# A minibinder against a Sphingomonas histidine kinase

The binder covered a largely helical surface of a Sphingomonas histidine kinase, where two helices and an adjoining loop presented a mix of hydrophobic and polar side chains. The structures and binding effects below are a computational model's presumably reasonable guesses, and none was measured.

Target sequence, possibly a single domain: MGRATDVLTASSWQEAGLHEVLDAGLTAVAGQRDRIKMEGPRIRLNSQAALALTLALHELATNATKYGALSNETGTVMIQWQVRDEEGGPHFSFLWQEQGGPPVSAPTRRGFGSRMIERSLRGYFRGDTTLSYPVSSAEFRIEAPLAGAGEAIGA

Starting binder, 94 residues: SLKEFLKLYPTIEEFVEDLRYVSERFLDVMEEAFAKRGLEAEIDVEKYSDNLVKLEARVFRNGVLVERIVKIISYAPDGIPDFFNFKLELKGVQ

Backbone model:
Amino acid sequence: MGRATDVLTASSWQEAGLHEVLDAGLTAVAGQRDRIKMEGPRIRLNSQAALALTLALHELATNATKYGALSNETGTVMIQWQVRDEEGGPHFSFLWQEQGGPPVSAPTRRGFGSRMIERSLRGYFRGDTTLSYPVSSAEFRIEAPLAGAGEAIGA
Amino acid sequence: SLKEFLKLYPTIEEFVEDLRYVSERFLDVMEEAFAKRGLEAEIDVEKYSDNLVKLEARVFRNGVLVERIVKIISYAPDGIPDFFNFKLELKGVQ
Repeated sequence: MGRATDVLTASSWQEAGLHEVLDAGLTAVAGQRDRIKMEGPRIRLNSQAALALTLALHELATNATKYGALSNETGTVMIQWQVRDEEGGPHFSFLWQEQGGPPVSAPTRRGFGSRMIERSLRGYFRGDTTLSYPVSSAEFRIEAPLAGAGEAIGA
Repeated sequence: SLKEFLKLYPTIEEFVEDLRYVSERFLDVMEEAFAKRGLEAEIDVEKYSDNLVKLEARVFRNGVLVERIVKIISYAPDGIPDFFNFKLELKGVQ
């Protein structure tokens, strides 16, 4: 009836706008949504870019609760994205920024817990993808052409 | 390149471990979507030979196996499956 992978895919997948990707990636921190601000235009991602970003966001969210801004009672997460028209086509900027978490005196993992997730992100968002810890707060940023990963949806 | 791949995964065991980790994270983010369809899934990853890895996904409905997917994956840089190129898709609400 379908191919083996089609059964796993067809039974569970939704076409992903970026808001749906955020909802899926943030399921582990759904109870803390009042401390997470999200802002940006509507964007449709191809399914593979959407899945790669969903897994990356899941890692970021999990780390935020274990070690970061959501591990205490007052920390916050700001998620912002935008699309800018540039000569090479639309440019995608995405920012996950944590504030108010505990000091970086405890061991903190650098990068994602999976090199496969990181490689997949860089494969679909072909530009700069950076996870860093400025001022002891986690920051994850994508700066890449939108072409190949998705497209903006009008207003 | 093979050199960049071997820097990431010096042994097949490290590749298997990362692929297993990603498979578990995939199941974590998909759990709710599966549950809405009355489904559960498992994914096992194991070394198959010196240069091959077996990935097996099983889908259940009410504890009964309804689908089984087996993939044999090469341990090699140009053969690294982007796990997500197995036609795994996220689609909008249907």

One target helix ran through S47, L51 and E59, and the other began at R115, just after the loop holding G113 and S114. Each round compared one binder mutation with the incumbent, the best design up to that point.

## The periphery and the helical face

Round 1 made E67K in the binder's third strand, where the glutamate had grazed the target's A4. The result was a predicted gain, and the variant became the incumbent. The lysine only brushed the target's R3, a like charge, so its own contact did not explain the benefit. The binder settled differently, bringing its I80 and F84 against the target's M116 and its L88 against S47, while giving up contacts that included the hydrogen bond from its D82 to Y124. That repositioning may have been what mattered.

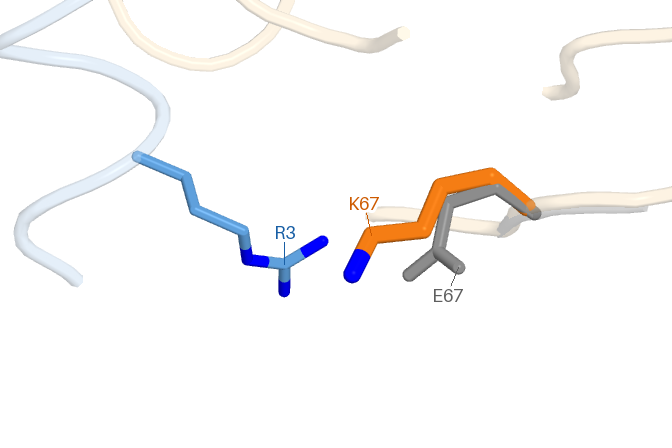
E67K beside the target's R3, with the old binder laid onto the new pose, the old side chain gray, the new one orange and target residues blue. These views use one predicted model apiece and draw its polar contacts as dashes; the discussion ignores those that don't recur across predictions.

In round 2, E31R replaced a helix 2 glutamate that had no lasting contact with the target. It was expected to hurt badly. The arginine found no partner either, but the binder moved and lost the M116 and S47 contacts acquired in round 1. The charge reversal may have acted indirectly, through the binder's own helices.

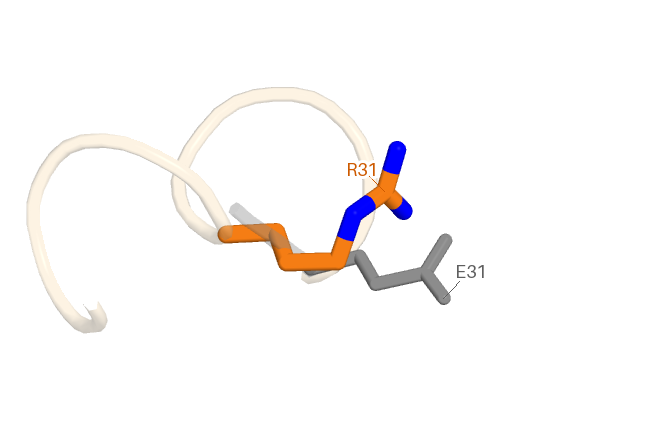
E31R, with no target residue near enough to draw.

Round 3 tried F84L in helix 3, where the phenylalanine had lain against the target's L51, A52, M116, S120 and Y124. A large predicted loss followed. Leucine reached only S47 and Q48. Although still hydrophobic, it was probably too small to bridge the two target helices as the ring had.

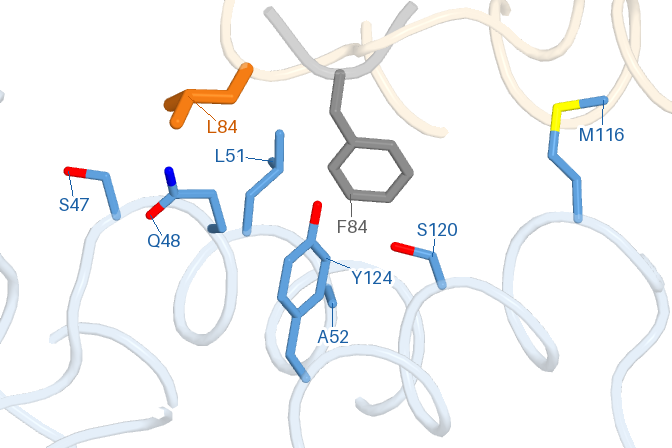
F84L with the target's S47, Q48, L51, A52, M116, S120 and Y124.

The binder's last residue had rested on the target's V7 until round 4 introduced Q94E. This was expected to hurt considerably. Glutamate kept no stable contact, and in the altered placement the binder's F84 left M116 and its L88 left Q48 and L51, though its V29 gained L55. An extra negative charge may have been a poor match for the nonpolar valine.

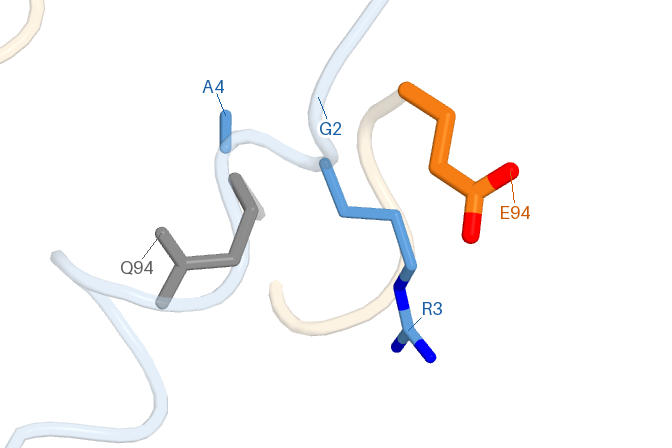
Q94E near the target's G2, R3 and A4, with the old binder laid onto the new pose.

## The loop edge and the flanks

Round 5 tested Y21R in helix 2. The tyrosine had hydrogen-bonded to the target's E59 and leaned on that residue, G113 and S114. The predicted loss was large, and the variant could not be placed reliably on the target. Arginine can pair with glutamate in principle, but this site probably needed the flat ring against the loop as well as a hydrogen bond.

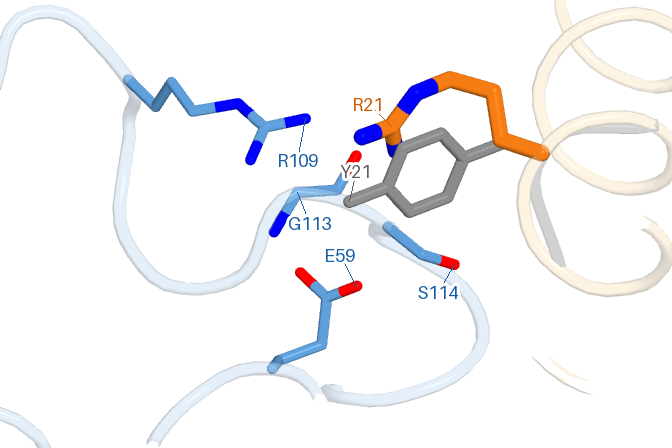
Y21R among the target's E59, R109, G113 and S114, with the variant laid onto the earlier design's pose.

Round 6 returned to the third strand with K67Q, replacing the lysine that skimmed the target's R3. It was expected to do substantial harm. Glutamine held no regular contact, and the binder's L88 came away from S47, Q48 and L51 as the complex rearranged. Lysine had now outperformed both an acidic and a neutral residue, suggesting that positive charge here influenced the overall placement.

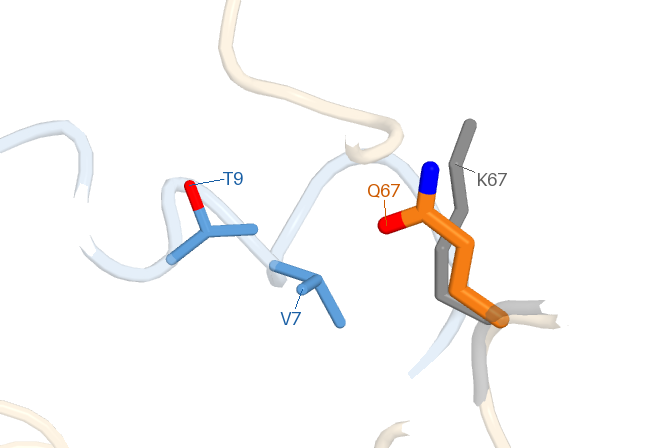
K67Q near the target's V7 and T9, with the old binder laid onto the new pose.

In round 7, K87R changed a helix 3 lysine that had lain along the target's L51. This brought a predicted loss. Arginine only grazed A10, S47 and L51, and the displaced binder lost the contacts of its R25 with H58 and of its F83 and F84 with M116. The broad, charged guanidinium group presumably fitted poorly beside the leucine.

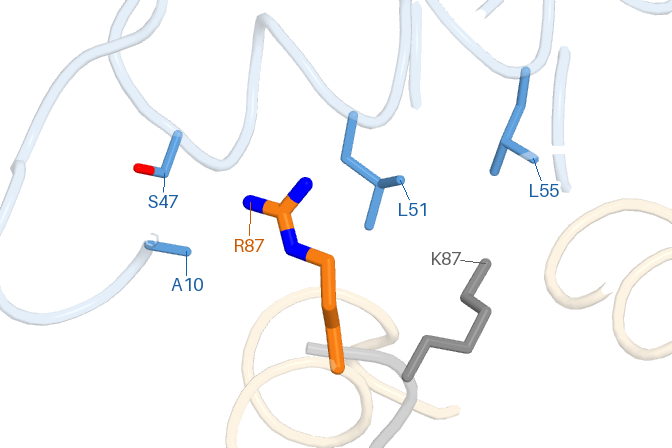
K87R with the target's A10, S47, L51 and L55.

Round 8 made D18R in helix 2. The aspartate had sat against the target's S114, hydrogen-bonding to it and to the backbone of R115 and M116. The mutation was expected to hurt severely, and no trustworthy arrangement of the complex emerged. A short carboxylate suits the exposed backbone amides at the start of a helix. Arginine could not accept those bonds and would probably have been repelled by R115.

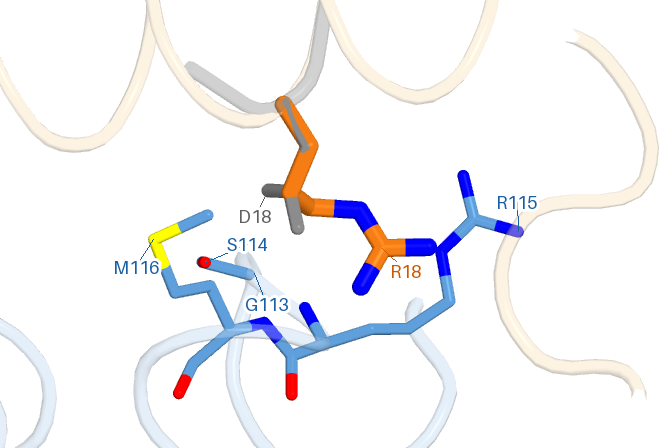
D18R at the target's G113, S114, R115 and M116, with the variant laid onto the earlier design's pose.

In helix 1, round 9 applied E4R to a glutamate in marginal contact with the target's R119. The outcome was a predicted loss. The new side chain had no consistent partner, and the binder moved, separating its F84 from M116 and its L88 from S47 and Q48. Repulsion from the target's R115 and R119 was a plausible cause.

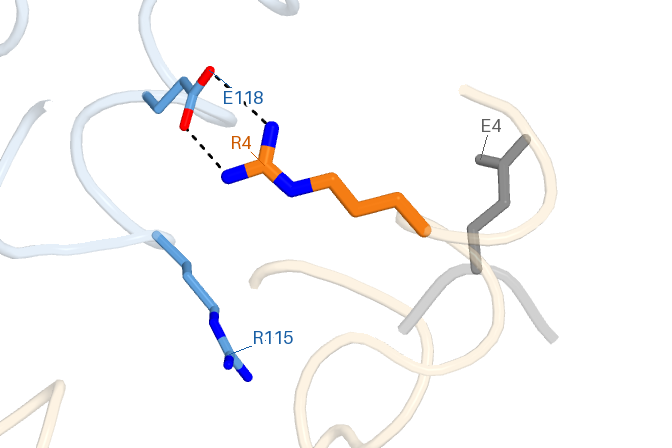
E4R near the target's R115 and E118, with the old binder laid onto the new pose.

## Helix 3 along the target's Q48 and L51

Round 10 introduced N85S, where asparagine had lightly touched the target's Q48. This was expected to hurt. Serine made no persistent contact, and the binder repositioned: its F84 traded M116 and Y124 for Q48, and its R25 left H58, while its V29 and M30 picked up contacts. The longer amide may have helped keep helix 3 in register.

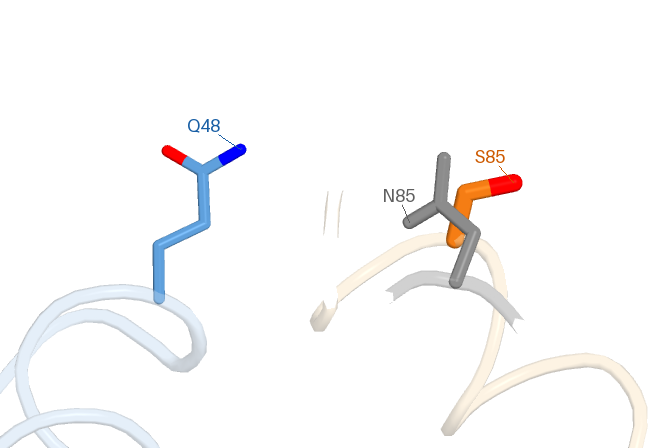
N85S beside the target's Q48.

Round 11 made L88N at a leucine that had covered the target's S47, Q48 and L51. A predicted loss resulted. Asparagine retained only S47, the binder's D18 lost its bond to the R115 backbone, and its F84 parted from Y124. A shorter, polar side chain probably left L51 less well buried.

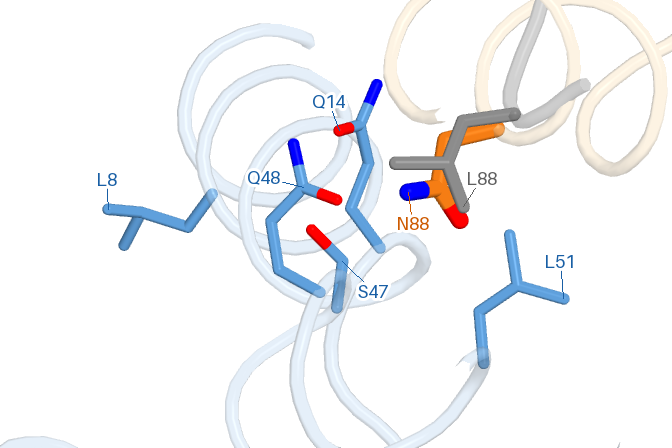
L88N with the target's L8, Q14, S47, Q48 and L51.

With K87L, round 12 revisited the lysine lying on the target's L51. The mutation was expected to help, and it joined E67K in the incumbent. Leucine kept the L51 contact, although the binder's F84 no longer reached Y124. With leucine ahead of lysine and arginine behind it, the site appeared to prefer a compact nonpolar group, which avoids holding a charge against a hydrophobic surface.

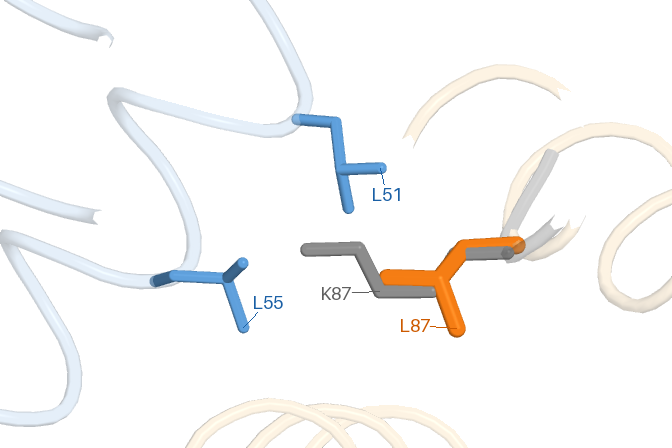
K87L with the target's L51 and L55.

## The third strand and the rim around R115 and R119

Round 13 tried I72R at a strand residue with no sustained target contact. The prediction was essentially unchanged, so the incumbent stayed. Arginine also remained clear of the target, which probably explained the tolerance, although the binder's L8 lost its backbone hydrogen bond to R115.

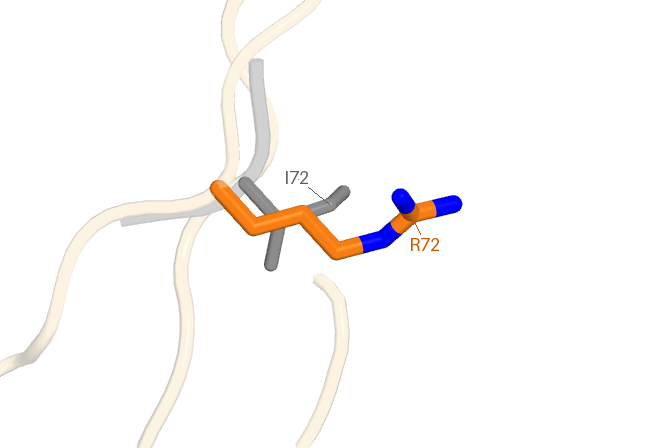
I72R, with no target residue within drawing range.

Round 14 made L8I in helix 1, where leucine had rested against the target's R115 and R119 and formed a backbone hydrogen bond to R115. It was expected neither to help nor to hurt, and was not kept. Isoleucine preserved both interactions with R115 but missed R119, while the binder's D18 drew against M116. The similar side chains were apparently interchangeable.

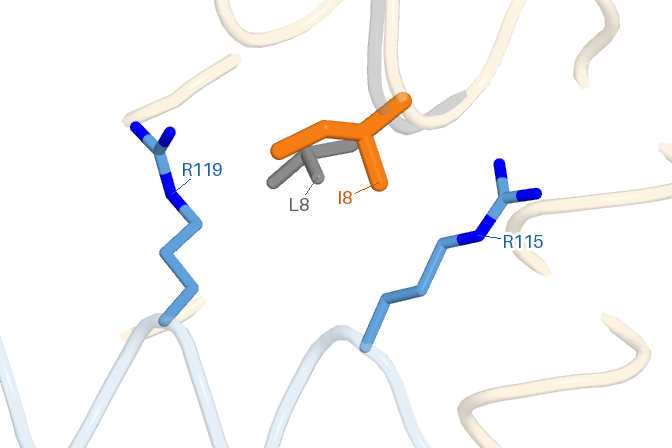
L8I with the target's R115 and R119.

In round 15, I80Q replaced a helix 3 isoleucine touching the target's M116. There was no clear predicted gain or loss, and the incumbent stood. Glutamine kept M116, reached R119 and hydrogen-bonded to R119 and S120, while the binder's F84 regained Y124. The new bonds may only have repaid the cost of taking an amide out of water.

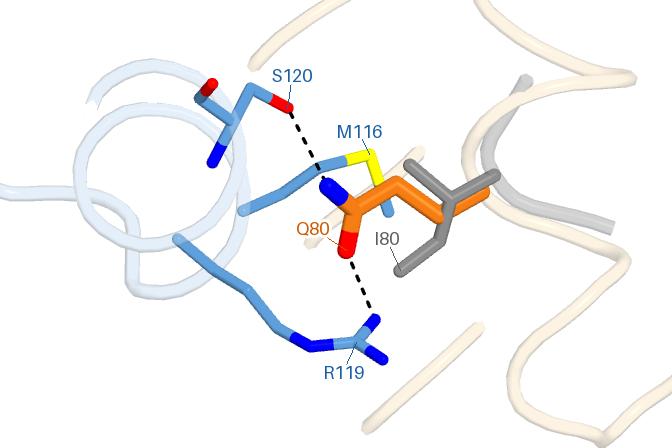
I80Q with the target's M116, R119 and S120.

Round 16 put I80M at the same isoleucine beside the target's M116. The predicted outcome was level with the incumbent, which was retained. Methionine contacted M116 and R119, and the binder's E4 formed a salt bridge with R119. Since all three residues tried here touched M116 and fared alike, further contact with R119 seemed to add little.

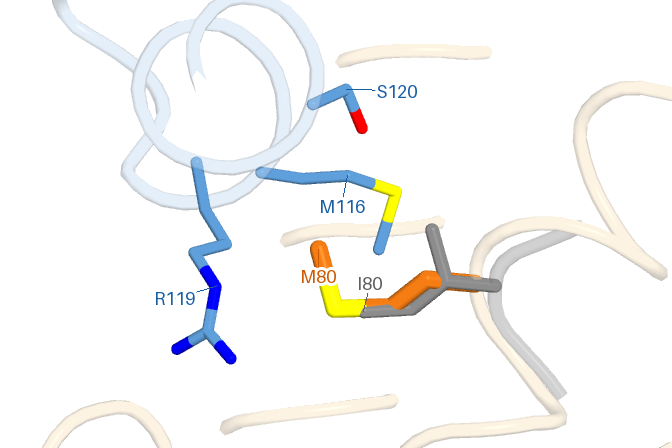
I80M with the target's M116, R119 and S120.

## The whole interface

The best design carried E67K and K87L, with a confidently modelled interface and a large predicted gain over the start.

Final binder: SLKEFLKLYPTIEEFVEDLRYVSERFLDVMEEAFAKRGLEAEIDVEKYSDNLVKLEARVFRNGVLVKRIVKIISYAPDGIPDFFNFLLELKGVQ

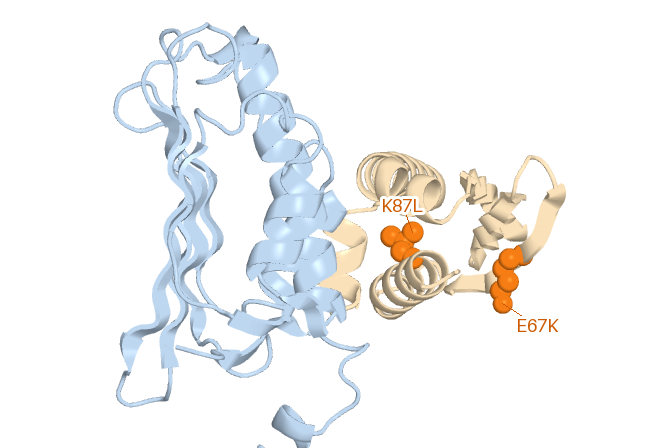
The final complex, with the target pale blue, the binder pale orange and the side chains that differ from the start as orange spheres.

The predictions favored hydrophobic cover over the target's L51 and M116: a large aromatic at binder position 84 to span both, and leucines at 87 and 88 against L51. The binder's F15, L19, V22 and F83 also surrounded M116, but were never varied. At the loop edge, the preferred residues were aspartate at binder position 18, bonding to S114 and the following backbone, and tyrosine at 21, bonding to E59.

Away from this core, the predictions favored keeping the binder's K67, N85, Q94, E4 and E31 despite their sparse or absent contacts, while positions 8, 72 and 80 tolerated the mutations tried. They argued against arginine at binder positions 4, 18, 21, 31 and 87, a smaller side chain at 84 and a polar one at 88. Extra polar contacts with the target's R119 brought no predicted benefit, whereas predicted losses often came with F84 slipping off M116.